Q: The target is the Nitrosopumilus output domain-containing protein.
Target sequence: MVLFNDNEIRKALVTVSVEQVLHDIGTPTYEKVIHQLYQEYHCYLPDCFEHPEYLNKILKQLFGNSYLTIVDSIKNRLKDFSSQKSINDFLVSVSK
Starting antibody Fv, numbered sequentially along each chain: VH: QVQLQESGPGLVAPSQSLSITCTVSGFSVANYSFNWVRQPPGKGLEWLGMIWFDGTTDYNSALKSRLSISKDNSKSQVFLKMNSLHTDDTARYYCARVRDPYFDYWGQGTTLTVSS VL: DIVLTQSPASLSASVGETVTITCRASGNVSIYLAWYQQKQGKSPQLLVYYALLLADGVPSRFSGSGSGTQYSLKINSLQPDDFGSYYCQHASPGSWTFGGGTKLEIK

The two are predicted to dock like this:
């Protein structure tokens, strides 16, 4: 039997935060991101916790320089948890 | 207010084709992806396939040669077609809206019986 | 493809008891696991997504847990409305799969 660990909770938190930002922009935006993750990387949004570079590339491709606004929204939703190393590492990577 | 409603023929002979329609209300079909799932009587759920918002499709590899999923955004409909029916295809057929990795809204299902 | 094995296939329990249903994956599925409840004669309804988060309107007596290949759904303080079948589900590219189900009968 495997108990929850802090990593799985952090992964779910980051994933839901990104999902909410994308849905707040609009449902077509969310669908484009998850579809492009599937097409290019054969993965889904939670995999961006371990591979934030996937999300960074897709956001740049879809939004150009406006991707930073989306990243800032993600940072804001996670601001109370950004002192945790894995969450900060995600935020640094998705911002590059 | 959000509704998915399946309709189909009910009874079909073996070797014939199935056509089921999922009619969607309360949101735009163009903006979402959809799955088809079936459940034989007294048995579990089996994923059949998916249509992405842009119309591309993925199918259960075991059934791929017999399946076709399509949609009509203007009619708010998603379609399932299955050829070369067997009695083993007897099941309740559901359409469901995708919210990765899960299905957040399901139709009521429509029963197909394959019998001579 | 990922194969999901649920256990037990069925169980009976009394109102007020706590039960645990398990879902074992043939490979690591991370948090890509959901749980559905299907009441008799009804369509499935989402209970848990991302392995551990409750869907809207789901009582807190339900909980999901696990990681890697081992996942569980726990139901505290069973209510009469909880009987039915429970399915775990995993999705990956080309592989949307359900467990075989667990039938929960209330004594």
């Amino acid at each position: 039997m495997v108990l929850f660990n802090d990593n799985e909770i952090r992964k779910a938190l980051v994933t839901v935060s990104v999902e909410q930002v994308l849905h707040d922009i609009g449902t077509p935006t969310y669908e484009k991101v998850i579809h492009q993750l599937y097409q290019e990387y054969h993965c889904y949004l939670p995999d961006c916790f371990e591979h934030p570079e996937y999300l960074n590339k897709i956001l740049k491709q879809l939004f150009g320089n406006s991707y930073l606004t989306i990243v800032d929204s993600i940072k804001n939703r996670l601001k109370d948890f950004s002192s945790q190393k894995s969450i900060n590492d995600f935020l640094v990577s998705v911002s590059k | 207010q959000v509704q998915l409603q399946e309709s189909g023929p009910g009874l079909v002979a073996p070797s014939q084709s199935l056509s089921i329609t999922c009619t969607v209300s309360g949101f735009s079909v163009a903006n979402y992806s959809f799955n088809w799932v079936r459940q034989p009587p007294g048995k579990g759920l089996e994923w059949l396939g998916m249509i992405w918002f842009d119309g591309t499709t993925d199918y259960n590899s075991a059934l791929k040669s017999r399946l076709s999923i399509s949609k009509d955004n203007s009619k708010s409909q998603v379609f399932l077609k299955m050829n070369s029916l067997h009695t083993d295809d007897t099941a309740r057929y559901y359409c469901a809206r995708v919210r990765d990795p899960y299905f957040d809204y399901w139709g009521q299902g429509t029963t197909l019986t394959v019998s001579s | 493809d990922i194969v999901l094995t649920q256990s037990p296939a069925s169980l009976s329990a009394s109102v007020g008891e706590t039960v645990t249903i398990t879902c074992r994956a043939s490979g690591n599925v991370s948090i890509y696991l959901a749980w559905y409840q299907q009441k008799q004669g009804k369509s499935p309804q989402l209970l848990v997504y991302y392995a551990l988060l409750l869907a809207d309107g789901v009582p807190s007596r339900f909980s999901g847990s696990g990681s890697g290949t081992q996942y569980s759904l726990k139901i505290n303080s069973l209510q009469p409305d909880d009987f039915g079948s429970y399915y775990c589900q995993h999705a990956s590219p080309g592989s949307w799969t359900f467990g075989g189900g667990t039938k929960l009968e209330i004594k």
The structures and outcomes discussed here are computed, not measured: every effect is read from the interface score of a structure prediction model.

Q: Take a variant of this starting design with two mutations, VH Y32->N in CDR-H1 and VL L52->F in CDR-L2. Does the pair favour or disfavour binding to the target?

A: It is predicted to favour binding, by a large margin, and both mutations are carried forward in the running best. VH Y32 hydrogen-bonds to target T27 and packs against it, while N32 only grazes T27 and E31. In VL, L52 lies against target F4 and A12, and F52 rests on E8 and I9 instead. VL S30 also gains a hydrogen bond to target E8. The larger aromatic ring may suit this greasy patch, but the mutations arrive together, so neither can be given the credit.

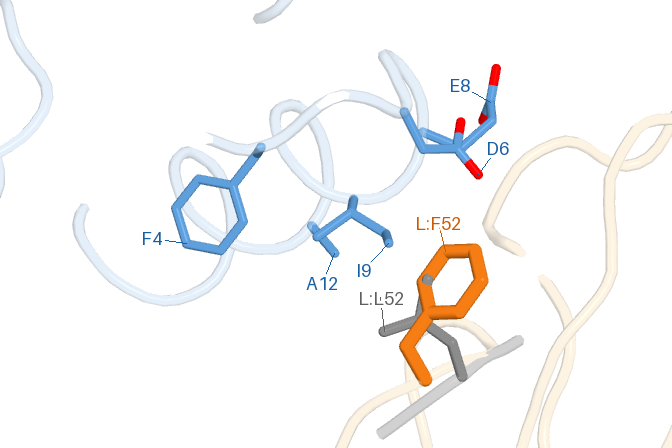
VL L52->F near target residues F4, E8, I9 and A12, with the old side chain in gray, the new one in orange and the target's residues in blue. Only one of the repeated predictions is pictured each time, with dashes for its possible hydrogen bonds; only those that persist from model to model count as bonds in the text.

Q: Next come two mutations in CDR-L1, VL S30->W and Y32->A. How does predicted affinity change?

A: Predicted affinity falls sharply, and the running best stays as it was. There, S30 hydrogen-bonds to target E8 and K11. Y32 packs against Y44, P46 and D47, and hydrogen-bonds to D47 and to the backbone of Y44. For the variant, the model doesn't settle on a reliable binding arrangement, so no new contacts can be read. One inference is that a bulky tryptophan fits poorly where a small serine sat, while alanine is too small to replace the tyrosine. The pair doesn't show which matters more.

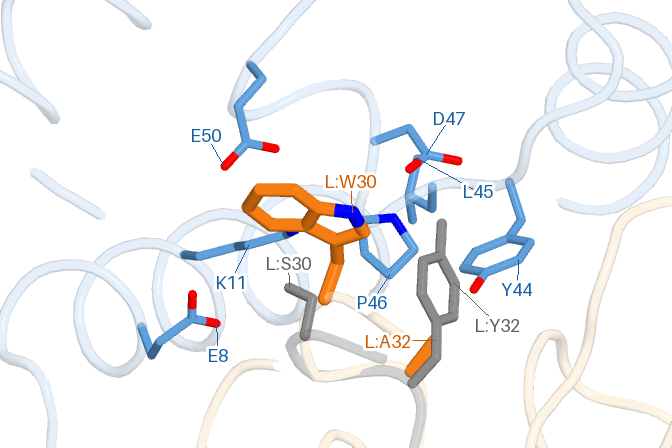
VL S30->W and Y32->A, with target residues E8, K11, Y44, P46 and D47 among those drawn.

Q: The next variant carries VL Y50->R in CDR-L2 and S92->Y in CDR-L3. Is it expected to increase the affinity of the binder for the target?

A: No; a large decrease is expected, and neither mutation is kept. Y50 packs against target T15, V16, E19 and P46. R50 forms a salt bridge with E19 but gives up that packing. S92 merely brushes target Y44, whereas Y92 packs against Y44 and L45 and hydrogen-bonds to the backbone of L45. Elsewhere, VL S30 loses its hydrogen bonds to E8 and K11. Perhaps one charge pair can't repay the lost aromatic surface at position 50, though the part played by Y92 remains unresolved.

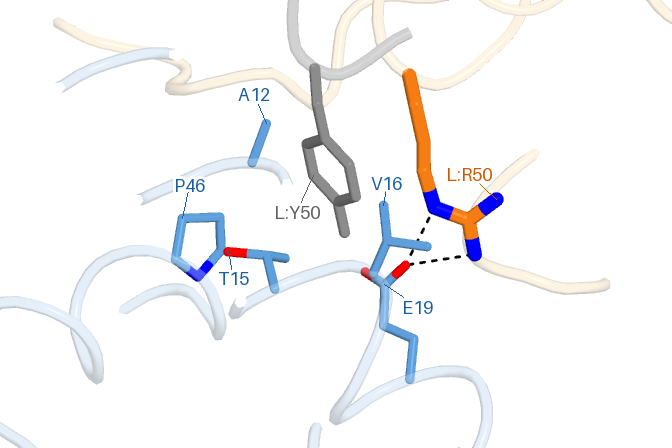
VL Y50->R beside target residues T15, V16, E19 and P46.

Q: Now VL F52->L in CDR-L2 is combined with P93->Y in CDR-L3. Does the binder bind the target better with them?

A: No, much worse, according to the prediction, so F52 and P93 remain. F52 packs against target E8 and I9; L52 keeps I9, loses E8 and picks up F4. P93 packs against Y38 and H42; Y93 keeps Y38, trades H42 for Y44 and adds a hydrogen bond from its own backbone to Y44. The contacts are rearranged rather than lost, and they don't account for so large a drop.

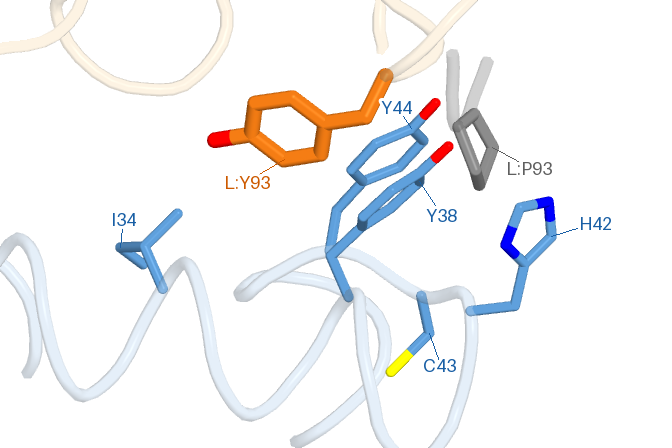
VL P93->Y near target residues Y38, H42 and Y44.

Q: Consider a single mutation in CDR-L2, VL L53->V. Does it favour or disfavour binding?

A: It is predicted to favour binding, by a clear margin, and V53 joins the running best. L53 packs against target V16, while the smaller V53 lightly touches A12 and V16. Local contact therefore shrinks, which doesn't explain the gain. Across the interface, VH Y102 in CDR-H3 picks up a hydrogen bond to target E19. That may contribute, but the link is only an inference.

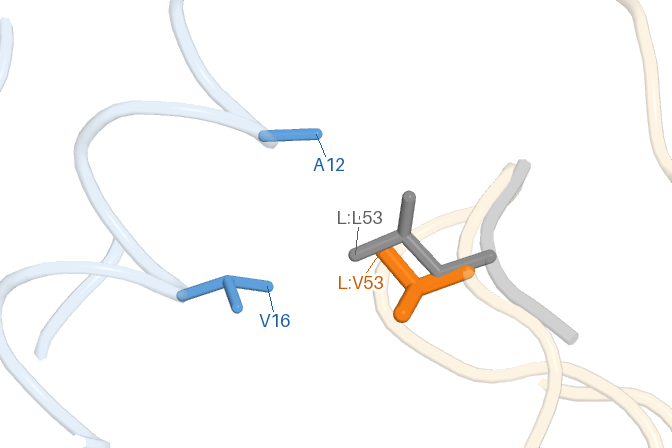
VL L53->V beside target residues A12 and V16.

Q: In CDR-H2, the variant has VH D54->S. What happens to predicted affinity?

A: Predicted affinity falls, though not drastically, and D54 is retained. D54 hydrogen-bonds to target H35 and packs against it; S54 makes only slight contact there. VL Y50 also stops packing against target E19. A likely reason is that serine is smaller and lacks the negative charge that can suit a histidine.

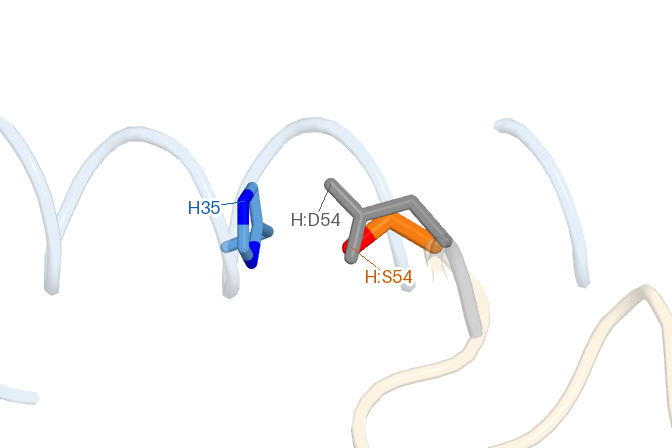
VH D54->S facing target residue H35.

Q: Two light-chain tyrosines are replaced next, VL Y32->A in CDR-L1 and Y50->V in CDR-L2. Is an increase in affinity expected?

A: No; a large decrease is expected, and both tyrosines stay. Y32 packs against target Y44, P46 and D47 and hydrogen-bonds to D47 and the backbone of Y44; A32 makes no lasting contact. Y50 packs against T15, V16, E19 and P46 and hydrogen-bonds to E19, while V50 packs only against A12. The hydrogen bond from VH Y102 to E19 disappears too. Both replacements are smaller and can't make a side-chain hydrogen bond, which plausibly explains the fall, but their shares can't be separated.

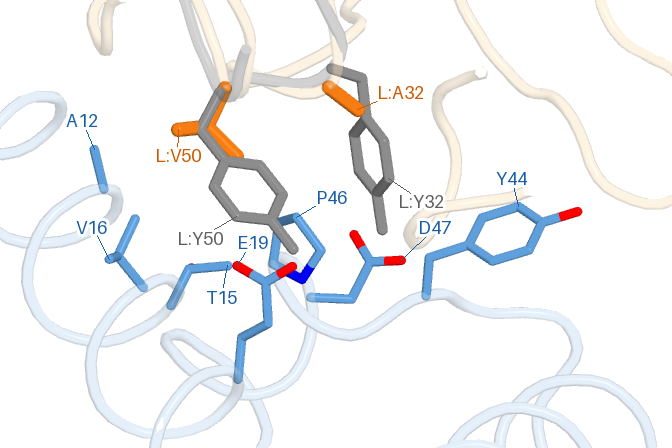
VL Y32->A and Y50->V, with target residues A12, V16, E19, Y44, P46 and D47 among those drawn.

Q: Suppose VH D100->F in CDR-H3 is paired with VL Y32->L in CDR-L1. Does the binder bind better?

A: No, about the same, by prediction, and the pair isn't adopted. D100 packs against target I34 and Y44; F100 does likewise and adds a hydrogen bond from its backbone to Y30. Y32 loses its hydrogen bonds as L32, which packs only against P46. VH S33 gains a backbone hydrogen bond to E31, but VH D58 no longer packs against Y38. Gains and losses may cancel, though the pair doesn't show how either mutation behaves alone.

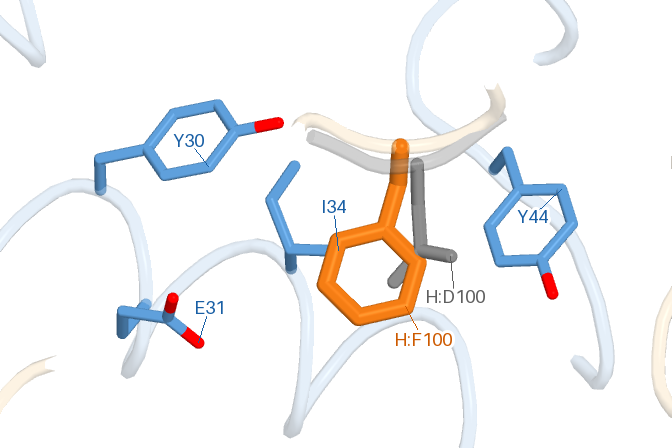
VH D100->F near target residues Y30, E31, I34 and Y44.

Q: The next mutation is VL S92->P in CDR-L3. Does it favour or disfavour binding?

A: It is predicted to disfavour binding, by a moderate margin, and S92 stays. The serine only skims target Y44, and P92 makes no lasting contact. VL Y50 also loses its packing against target E19. Such small changes at the site itself leave the reason open.

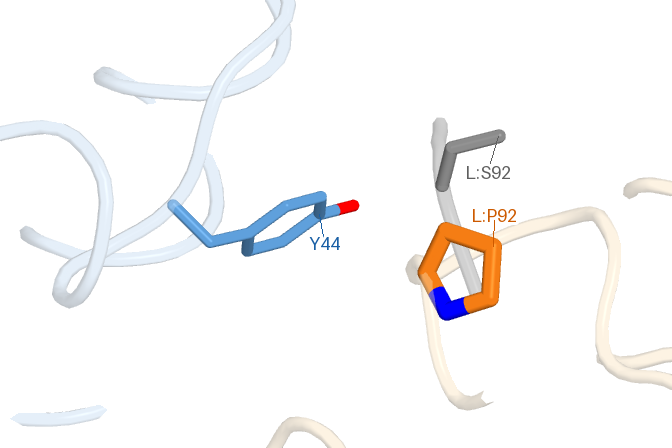
VL S92->P near target residue Y44.

Q: VH D58->P places a proline in CDR-H2. How does predicted affinity respond?

A: Predicted affinity falls, again moderately, so D58 is kept. D58 hydrogen-bonds to target Y38 and packs against it, while P58 has no lasting contact. Other heavy-chain contacts go as well: N31 with P28, the S33 hydrogen bond to E31, and W52 with I34. The simplest inference is that proline's nonpolar side chain can't replace the aspartate's hydrogen bond.

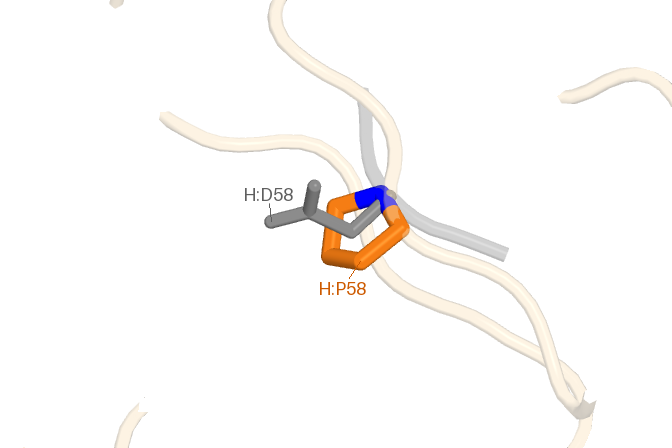
VH D58->P, with the old binder laid onto the new pose and no target residue close enough to be drawn.

Q: Now VH F53->L in CDR-H2 is joined by VL S92->P in CDR-L3. Is the variant expected to increase affinity?

A: No; a large decrease is expected, and the running best is unchanged. F53 packs against target E31, K32 and H35, and L53 loses K32. P92 touches Y44 as faintly as S92 does. VH Y102 loses its hydrogen bond to E19, and VL Y50 its packing there. S92->P alone costs less than this pair, which suggests that F53->L adds harm, perhaps because leucine has no aromatic face.

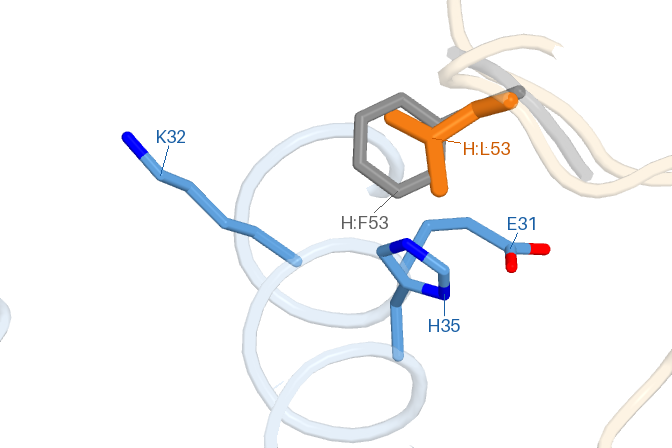
VH F53->L beside target residues E31, K32 and H35.

Q: Two CDR1 loops change together, with VH N31->R and VL I31->L. Does the binder bind the target better?

A: No, far worse, in the model's estimate, and neither mutation is carried forward. VH N31 and R31 both pack against target P28. VL I31 packs against E8, K11, A12 and P46, and L31 keeps all but E8. Farther away, VH Y102 and VL Y50 lose their contacts with E19. The direct changes are small, so they don't explain the size of the drop or say which mutation is responsible.

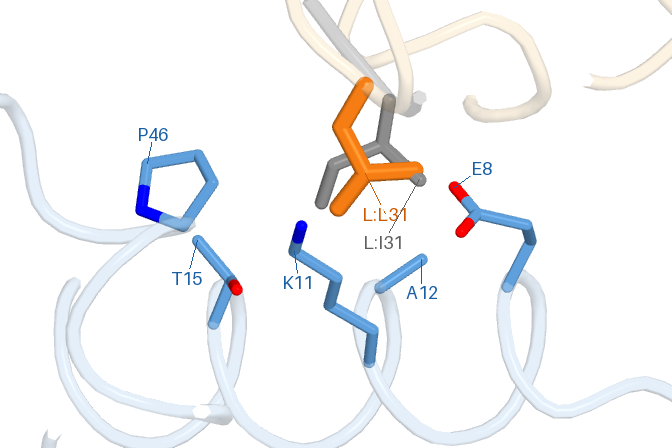
VL I31->L near target residues E8, K11, A12 and P46.

Q: Take VH Y102->N in CDR-H3 by itself. Does it favour or disfavour binding?

A: It is predicted to disfavour binding, moderately, and Y102 remains. Y102 hydrogen-bonds to target E19, but N102 makes no lasting contact. VL Y50 loses its own hydrogen bond to E19, and VL Y32 loses its hydrogen bond to the backbone of Y44. New backbone hydrogen bonds from VL S92 to Y44 and VL G94 to Y38 evidently don't compensate. Asparagine is polar but smaller, so it may simply fall short of E19.

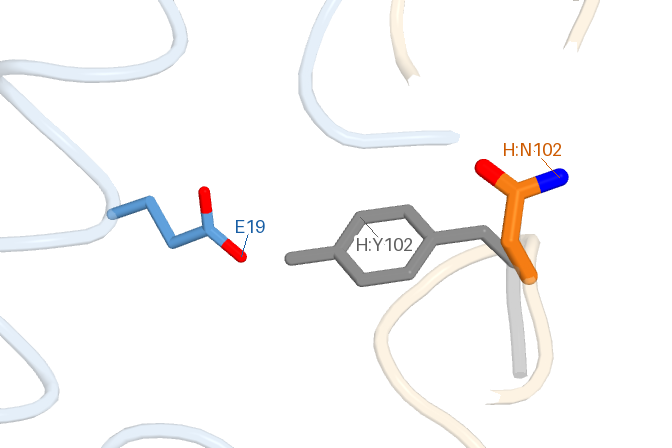
VH Y102->N facing target residue E19.

Q: What change in predicted affinity results from VL S30->R in CDR-L1?

A: Predicted affinity falls steeply, and S30 is retained. S30 hydrogen-bonds to target E8 and K11. R30 forms a salt bridge with D47 and a backbone hydrogen bond to K11, but its positive charge sits close to that lysine's. VH Y102 also loses its hydrogen bond to E19. Repulsion between like charges is a reasonable explanation for at least part of the loss.

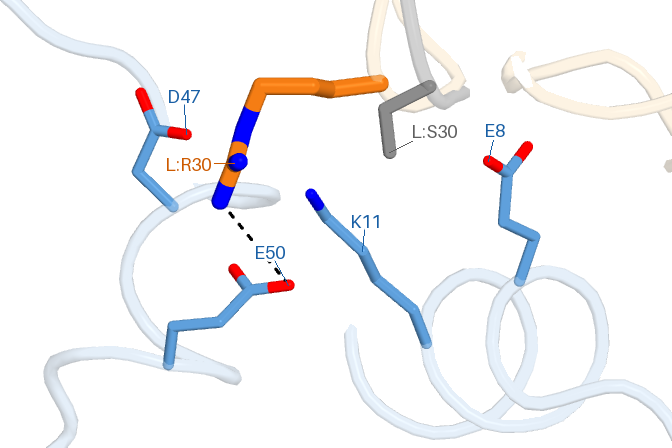
VL S30->R among target residues E8, K11 and D47.

Q: VH P101->I is a single mutation in CDR-H3. Is it expected to increase the affinity of the binder?

A: Yes, a clear increase is expected, and I101 enters the running best. Proline and isoleucine both pack against target Y44. Around them, VH D100 shifts its packing from Y44 to L45, VH Y102 now packs against E19, and VL Y32 gains K11 while losing its contacts with Y44. Isoleucine's larger nonpolar side chain may suit the tyrosine better, but the mixed contacts don't prove it.

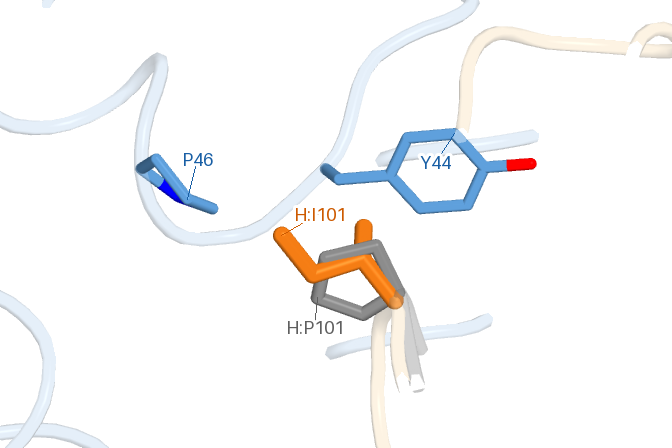
VH P101->I near target residues Y44 and P46.

Q: Finally in view are VH Y102->A in CDR-H3 and VL S30->Y in CDR-L1. Does the binder bind better with both?

A: No, much worse, by prediction, and neither is kept. Y102 hydrogen-bonds to target E19 and packs against it; A102 has no lasting contact. S30 hydrogen-bonds to E8 and K11, whereas Y30 packs against P46. The whole binder shifts on the target, and VH R99 loses its salt bridge with E31 and its packing against Y30. Losing a polar, aromatic side chain at 102 and adding bulk at 30 could both contribute, but the variant doesn't separate them.

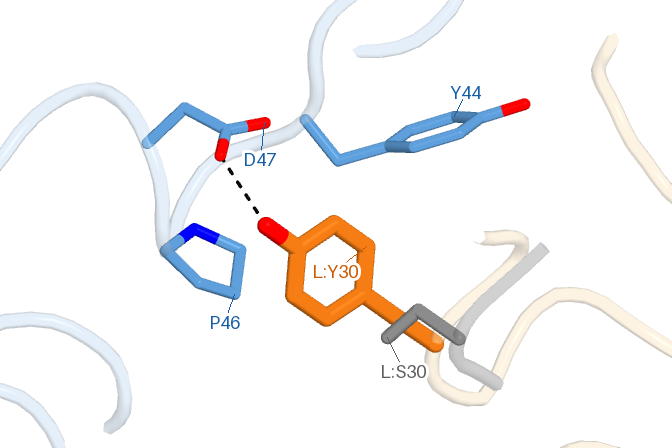
VL S30->Y near target residues Y44, P46 and D47, with the old binder laid onto the new pose.

Q: Which design is best overall, and how does it differ from the start?

A: The best is the variant that added VH P101->I. It carries VH Y32->N and P101->I with VL L52->F and L53->V, and its predicted affinity is far above that of the starting design.
Best design: VH: QVQLQESGPGLVAPSQSLSITCTVSGFSVANNSFNWVRQPPGKGLEWLGMIWFDGTTDYNSALKSRLSISKDNSKSQVFLKMNSLHTDDTARYYCARVRDIYFDYWGQGTTLTVSS VL: DIVLTQSPASLSASVGETVTITCRASGNVSIYLAWYQQKQGKSPQLLVYYAFVLADGVPSRFSGSGSGTQYSLKINSLQPDDFGSYYCQHASPGSWTFGGGTKLEIK

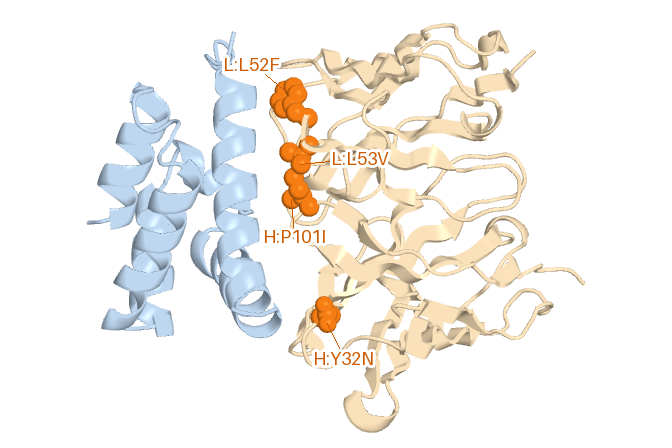
The whole final complex, with the target in pale blue, the binder in pale orange and the side chains that differ from the start as orange spheres.

Q: What, then, does this target want from a binder?

A: The predictions favor a heavy chain that pairs polar and aromatic side chains. In CDR-H2, an acidic residue suits both position 54, facing target H35, and position 58, facing Y38; the single mutations D54->S and D58->P each cost affinity. W52 and F53 supply aromatic surface over I34, H35 and Y38 and over E31, K32 and H35. W52 is untested, and the case for F53 rests on a paired variant. In CDR-H3, Y102 should stay a tyrosine to reach E19, and a nonpolar residue at 101, preferably isoleucine, suits Y44. R99 pairs with E31 in the best design, though no variant tests it.

In the light chain, position 30 wants a small polar residue beside E8 and K11. Arginine fails there alone, and tryptophan and tyrosine fail in pairs. Y50 is worth keeping for its packing and its hydrogen bond to E19, although its replacements are tested only in company. Y32 is less clear: both pairs containing alanine do badly, yet leucine is tolerated alongside VH D100->F. Nonpolar side chains suit positions 52 and 53, with valine favored at 53 and phenylalanine at 52 supported only by paired variants.

What to avoid is positive charge beside K11, bulk at VL 30, proline at VH 58 or VL 92, and trimming the tyrosine that reaches E19 from VH 102. A new contact is no guarantee of a gain: several variants add hydrogen bonds or salt bridges and are still predicted to bind worse.